# Fitting a nanobody to a bacterial NIL domain

A bulky tryptophan sits among alanines on one helix of the target, a bacterial NIL domain-containing protein. Beside this helix runs a strand bearing both acidic and basic side chains.

Target sequence: MTNARFHLTFPEHLISEPVIHRVGKDFGLVTNIRRANIEERHGWVILEVDGTDEAIAAAAAWLASQGVQVDRLEA

Starting nanobody: QLQLVESGGGLVQAGGSLRLSCTASGSIDEAGWFRQGPGKEREFVAYINSSRGSTYYADSVKGRFTISRDNAKNTLYLQMNSLKSEDTAVYYCAAFRQTGIFRVVWGKGTRVTVSS

The two are predicted to dock like this:
């Protein structure tokens, strides 16, 4: 099991979507929001995840596929 | 610019098998397959990290699909067995790059239709 931390930047159309819930549910990851700033037209989250390296990478790829800017932070 | 070209899609009967290929114009290490069915959002199918020798599969395809790669040919494969009608979709290969920001390079897609 690996711990990873991401800076996620959400485009406007995803602000109201349950993206973080889907990360946990669809990829079997334990998620913890470390910091967040969510405004009407943009938002960002520092998201901490625990899971296998493979699941974490797959979730990052999925987030990017949805239009989320994904920056993996040094743990 | 890294480019990805999928091939191997087509029409297949339920219970059948099909092998998709994705040829990259440069080296890839982390890669995967996604699919988009009619009227649905793009969903994750399979992931591979060739350097670590590890794979990850969506629950809906686990045990039926196998992702693999030939690093020398920069080619990614998806072996699809025991196909079901719900596997009908356009399949996209993806390569993942991390140089600060995590980036995804997409192929154009190849269509798979599973008839019952």
């Amino acid at each position: 099991m690996t711990n990873a931390r991401f800076h996620l930047t959400f485009p406007e159309h995803l602000i109201s979507e349950p993206v973080i819930h889907r990360v946990g549910k669809d990829f079997g990851l334990v998620t913890n929001i470390r910091r967040a700033n969510i405004e009407e037209r943009h938002g960002w989250v520092i998201l901490e995840v625990d899971g296998t390296d493979e699941a974490i990478a797959a979730a990052a790829a999925w987030l990017a596929s949805q239009g989320v800017q994904v920056d993996r932070l040094e743990a | 610019q890294l480019q990805l070209v999928e091939s191997g899609g087509g029409l297949v009967q339920a219970g059948g098998s099909l092998r998709l290929s994705c040829t990259a114009s440069g080296s890839i290490d982390e890669a995967g397959w996604f699919r988009q069915g009619p009227g649905k959002e793009r969903e994750f199918v399979a992931y591979i990290n060739s350097s670590r020798g590890s794979t990850y599969y969506a629950d809906s395809v686990k045990g039926r699909f196998t992702i693999s790669r030939d690093n020398a040919k920069n080619t990614l494969y998806l072996q699809m067995n025991s196909l079901k009608s719900e596997d009908t979709a356009v399949y996209y290969c993806a390569a993942f790059r991390q140089t600060g920001i995590f980036r995804v390079v997409w192929g154009k897609g190849t269509r798979v239709t599973v008839s019952s």

All structures and binding outcomes here are computed predictions rather than measurements. Numbering is sequential along each chain, with no antibody scheme, and substitutions are always in the binder.

Initially, binder F34, F44, Y47, Y56 and F96 cover the helix, while binder F102 lies against target A60 and A61 and pairs its backbone with target V70.

## The strand and the neighbouring alanines

When I101R is introduced into the starting design, predicted binding improves. Isoleucine touches only target Q69. Arginine keeps that contact and adds a salt bridge to target D71, which probably explains the gain. This mutant becomes the best design so far.

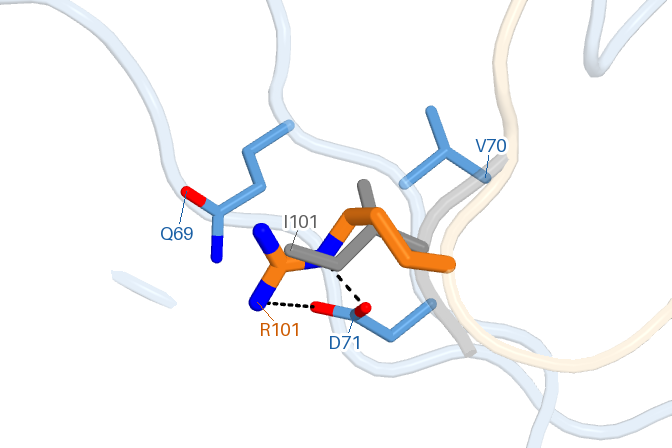
I101R beside target Q69, V70 and D71, with the old side chain gray, the new one orange and target residues blue. Throughout, dashed lines are the polar contacts of just the one model drawn; a bond that most other predictions lack is treated as absent in the text.

F102L is predicted to make little difference to binding. Leucine gives up target A61 but still meets A60, A64 and V70, and the backbone hydrogen bond survives. An aromatic ring seems dispensable here, though the design retains F102.

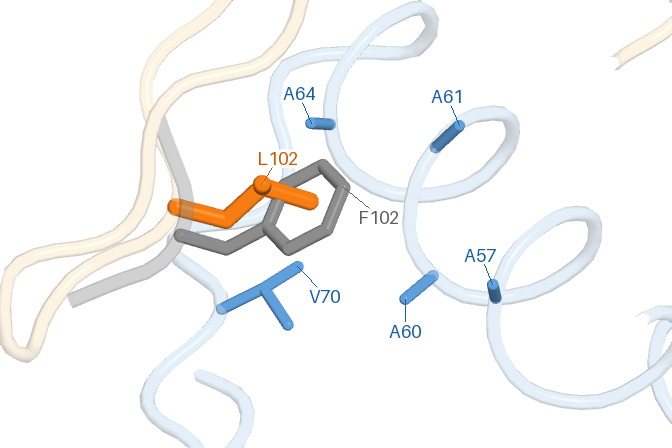
F102L near target A60, A61, A64 and V70.

Evaluating Q98E+R101N+F102W shows a large loss of predicted binding. E98 loses glutamine's hydrogen bond to target R72, and N101 gives up the salt bridge to target D71. The bulkier W102 keeps the backbone pairing but leaves target A64. These effects cannot be separated, and none of the substitutions is kept.

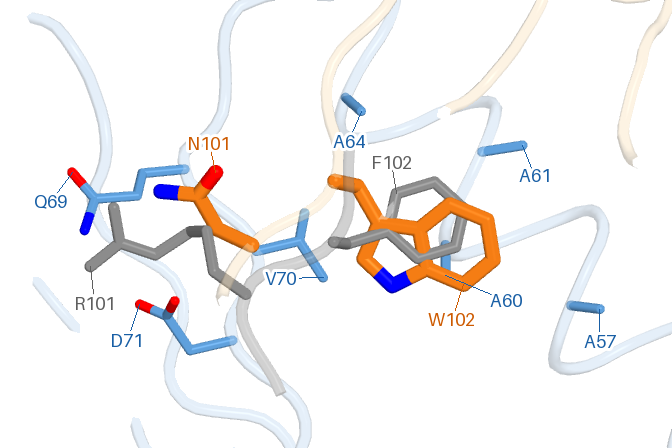
R101N+F102W near target A60, A61, Q69 and D71.

With Q98W in the best design so far, modelled binding improves. Glutamine touches target A57 and hydrogen-bonds to R72, whereas tryptophan spreads across target F6, A57, A60 and R72. Covering this largely nonpolar surface plausibly outweighs the lost hydrogen bond. W98 is carried forward.

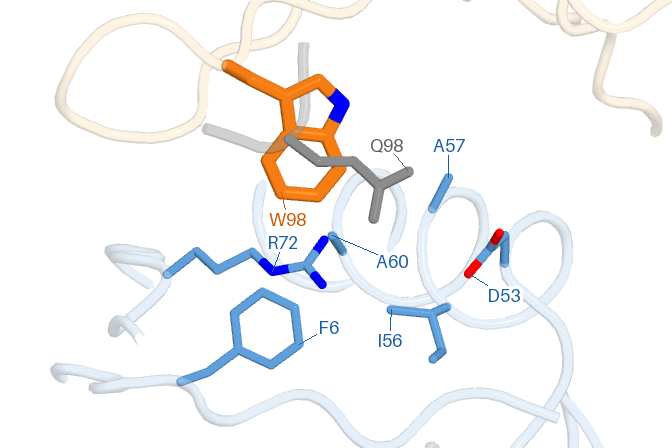
Q98W among target F6, A57, A60 and R72.

## Along the helix

S54Q is expected to impair binding severely. Binder S54 hydrogen-bonds to target E54 near the start of the helix. Glutamine still touches that glutamate but loses the bond, perhaps because its longer side chain overshoots. Serine stays.

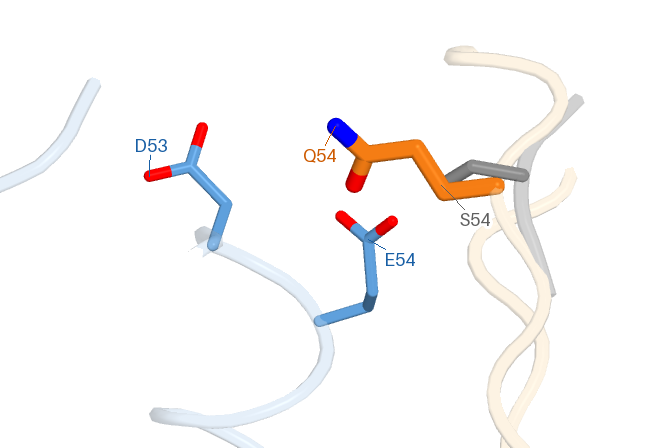
S54Q beside target D53 and E54.

F102V, when evaluated, greatly hurts predicted binding and is set aside. Valine preserves the backbone bond to target V70 but reaches neither A60 nor A61, and binder W98 loses target F6. Since the tolerated leucine does reach target A60, the short, branched valine may simply fill too little space.

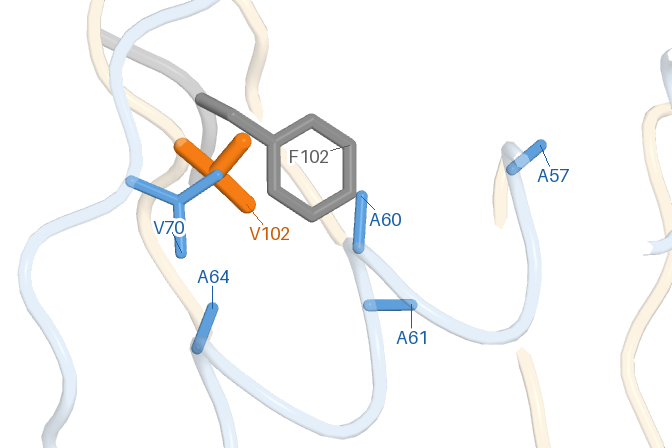
F102V near target A60, A61, A64 and V70.

When V104A is introduced, computed binding declines sharply. Valine rests on target A61, while alanine has no lasting contact, and binder F96 and W98 both leave target A57. A new backbone bond between binder G100 and target R72 apparently cannot offset the looser packing in this setting. V104 is retained.

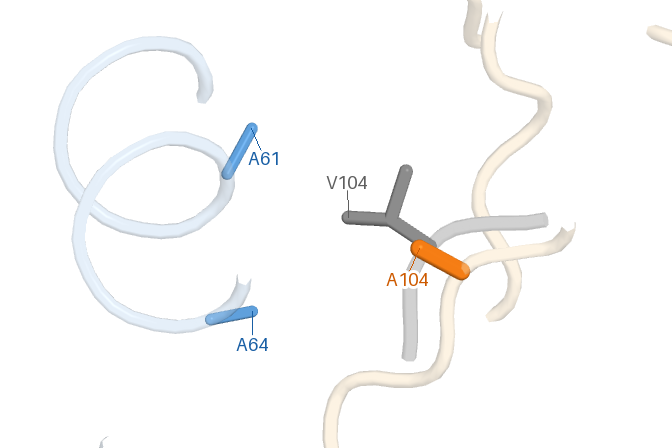
V104A beside target A61 and A64.

R101K+F102E+V104I is predicted to weaken binding greatly. The nanobody shifts, K101 and E102 both disengage, and I104 meets target S65 instead of A61. Placing a carboxylate against nonpolar alanines is a plausible cause, although this mutant does not isolate it. The combination is discarded.

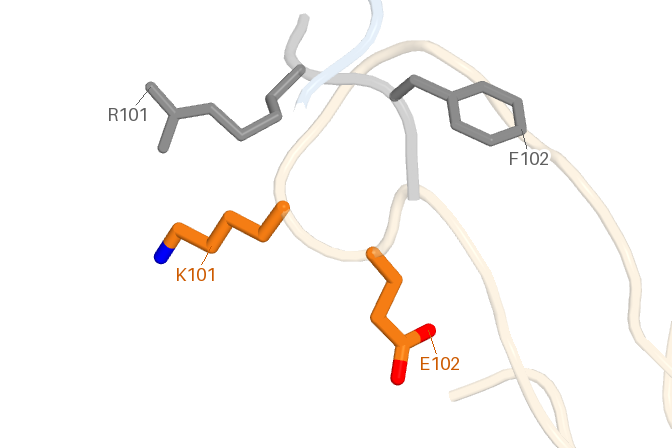
R101K+F102E, with the old binder laid onto the new pose and no target residue close enough to draw.

On evaluation, Y56L neither helps nor hurts predicted binding appreciably. Tyrosine lies across target F27, E54, A55 and A58 and hydrogen-bonds to the F27 backbone. Leucine keeps only target E54 and A55. The contacts do not explain why this costs so little, and Y56 stays.

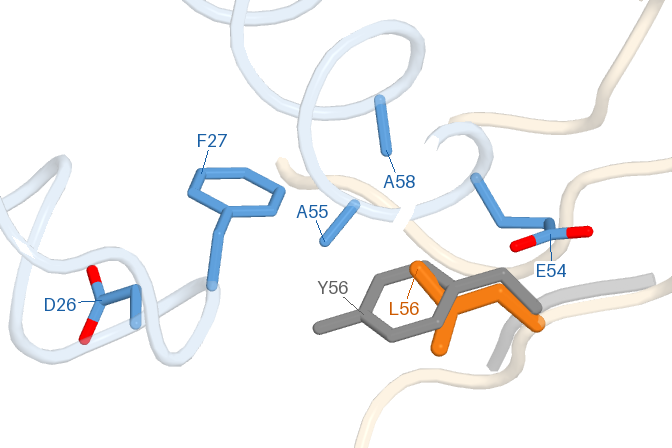
Y56L near target F27, E54, A55 and A58.

## The rim and the seam between helix and strand

When R52S+R101T+F102L enters the best design so far, predicted binding declines. S52 loses the salt bridge to target D53, T101 replaces the one to target D71 with a hydrogen bond, and L102 no longer touches target A61. Weaker attraction to the acidic residues may contribute, but no single substitution can be blamed. The mutant is dropped.

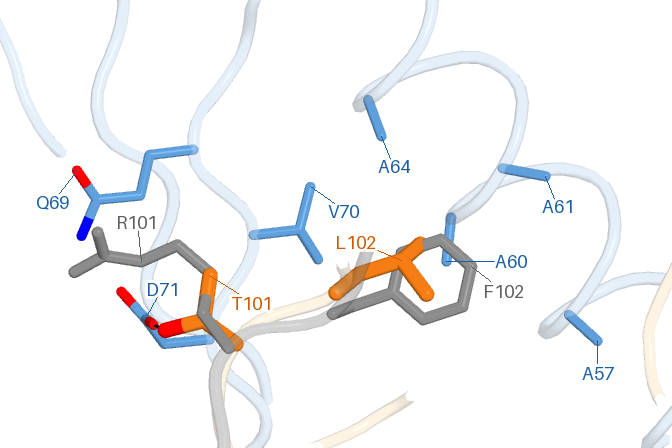
R101T+F102L near target A60, A64, V70 and D71.

S50W+F102L+V104A is predicted to improve binding. Neither serine nor tryptophan at binder position 50 contacts the target consistently. L102 keeps target A60 and the backbone bond to V70, while A104 loses target A61. Elsewhere, binder F34 gains target S65, binder F44 gains the tryptophan on the target's helix, W62, and binder Y47 gains target A58, although binder R52 loses its salt bridge.

The nanobody may be settling differently against the helix, but the substituted residues' own contacts do not explain the gain. Alone, F102L is predicted to be neutral and V104A very harmful, so context appears to matter. All three substitutions are carried forward.

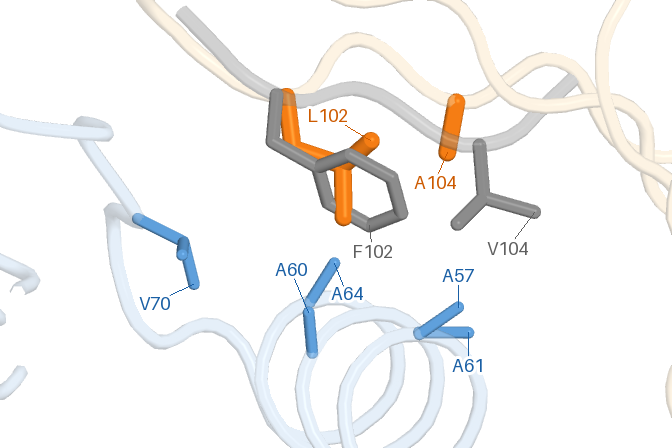
F102L+V104A near target A60, A61, A64 and V70.

Evaluation of E30D+R101H+L102S predicts much weaker binding. D30 loses a marginal contact with target A57, and H101 merely grazes target Q69, with no salt bridge to D71. S102 hydrogen-bonds to the target V70 backbone but leaves A60. Lost charge pairing and lost nonpolar contact may both contribute, and the mutant is not kept.

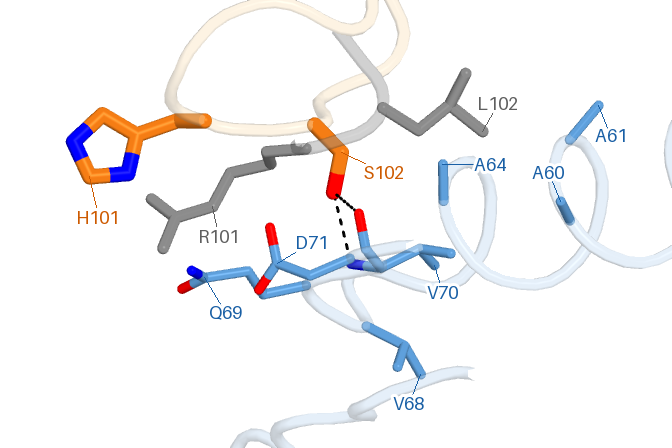
R101H+L102S near target A60, Q69, V70 and D71.

## The alanine face and its borders

When F96E is introduced, predicted binding falls steeply. Phenylalanine covers target A61, where a charged glutamate would probably be costly to bury. The mutant cannot be placed reliably on the target, so its contacts are unknown. F96 stays.

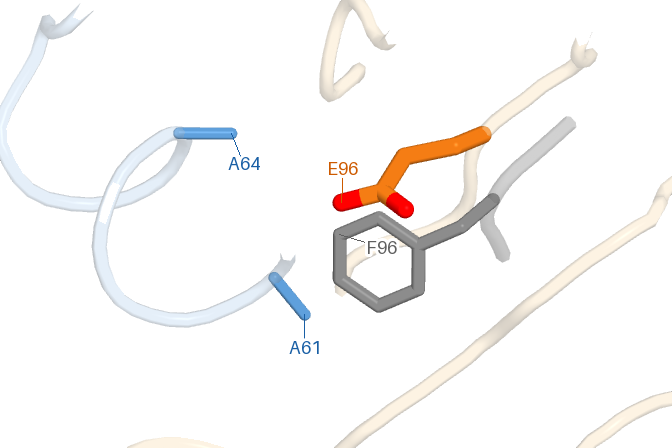
F96E beside target A61 and A64.

F96R+G100F+L102N is expected to damage binding badly, and it too yields no dependable complex. It replaces the nonpolar partners of target A61 and A60 with charged and polar groups. It also adds bulk at binder G100, whose backbone pairs with target R72. Any of these could be disruptive, and none is adopted.

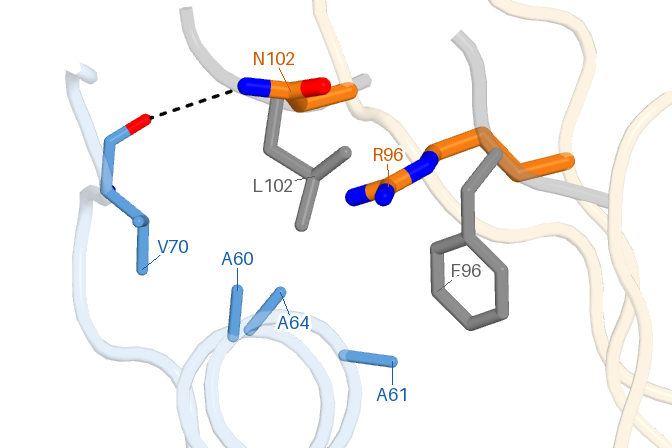
F96R+L102N near target A60, A61, A64 and V70.

Evaluated alone, R101T leaves predicted binding about level. Threonine gives up target Q69 and exchanges the salt bridge to target D71 for a hydrogen bond. A polar link to that aspartate may therefore suffice without a positive charge. The design keeps R101.

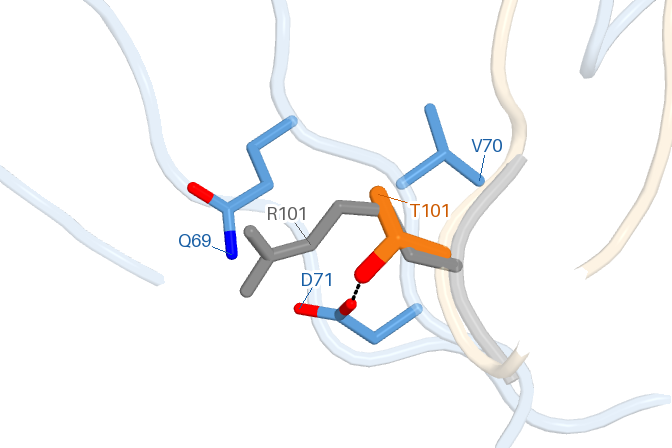
R101T beside target Q69, V70 and D71.

With R52S+Y56F+F96I in place, modelled binding declines. S52 loses a faint contact with target D53. F56 packs as tyrosine does but lacks the hydroxyl that bonds to the target F27 backbone, and the smaller I96 still touches target A61. Several modest losses may add up, and the mutant is set aside.

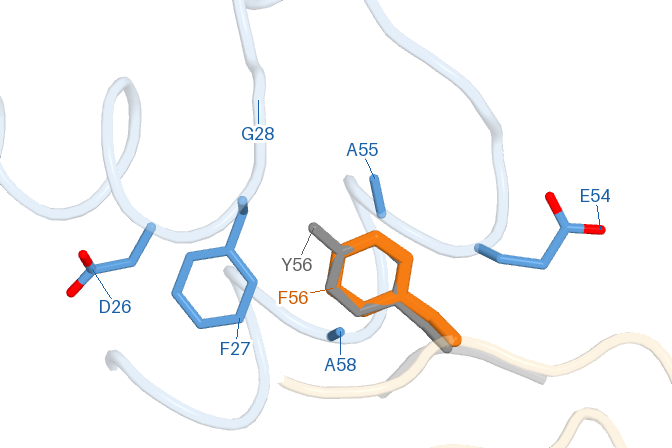
Y56F near target F27, E54, A55 and A58.

## The whole interface

The best design overall carries S50W+Q98W+I101R+F102L+V104A. It is predicted to bind far better than the starting nanobody, with a confidently modelled interface.

Final sequence: QLQLVESGGGLVQAGGSLRLSCTASGSIDEAGWFRQGPGKEREFVAYINWSRGSTYYADSVKGRFTISRDNAKNTLYLQMNSLKSEDTAVYYCAAFRWTGRLRAVWGKGTRVTVSS

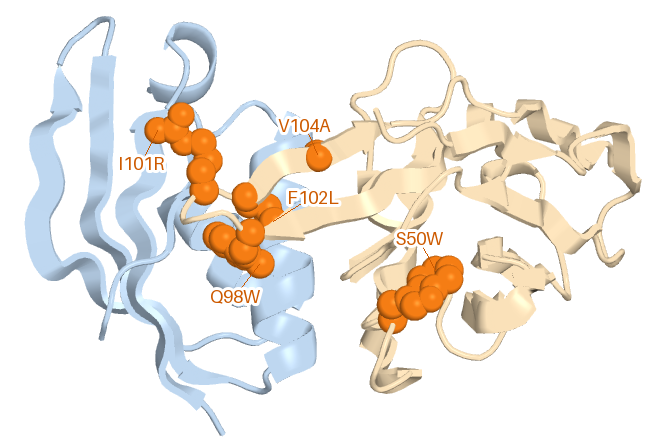
The final complex, with the target pale blue, the binder pale orange and side chains that differ from the start as orange spheres.

The predictions favor sizeable nonpolar side chains over the target's alanine-rich helix: phenylalanine at binder position 96, tryptophan at 98, and leucine or phenylalanine at 102, supported by binder F34, F44 and Y47. Along the strand, they favor backbone pairing through binder positions 100 and 102, with arginine or threonine at 101 to engage target D71. Near the start of the helix, binder position 54 suits serine, while 56 accepts tyrosine or leucine.

They argue against glutamate at binder position 96, valine at 102 and glutamine at 54, and, less certainly, against polar residues at 102. Alanine at 104 is favored only in the company of S50W+F102L, so those substitutions are best treated as a set.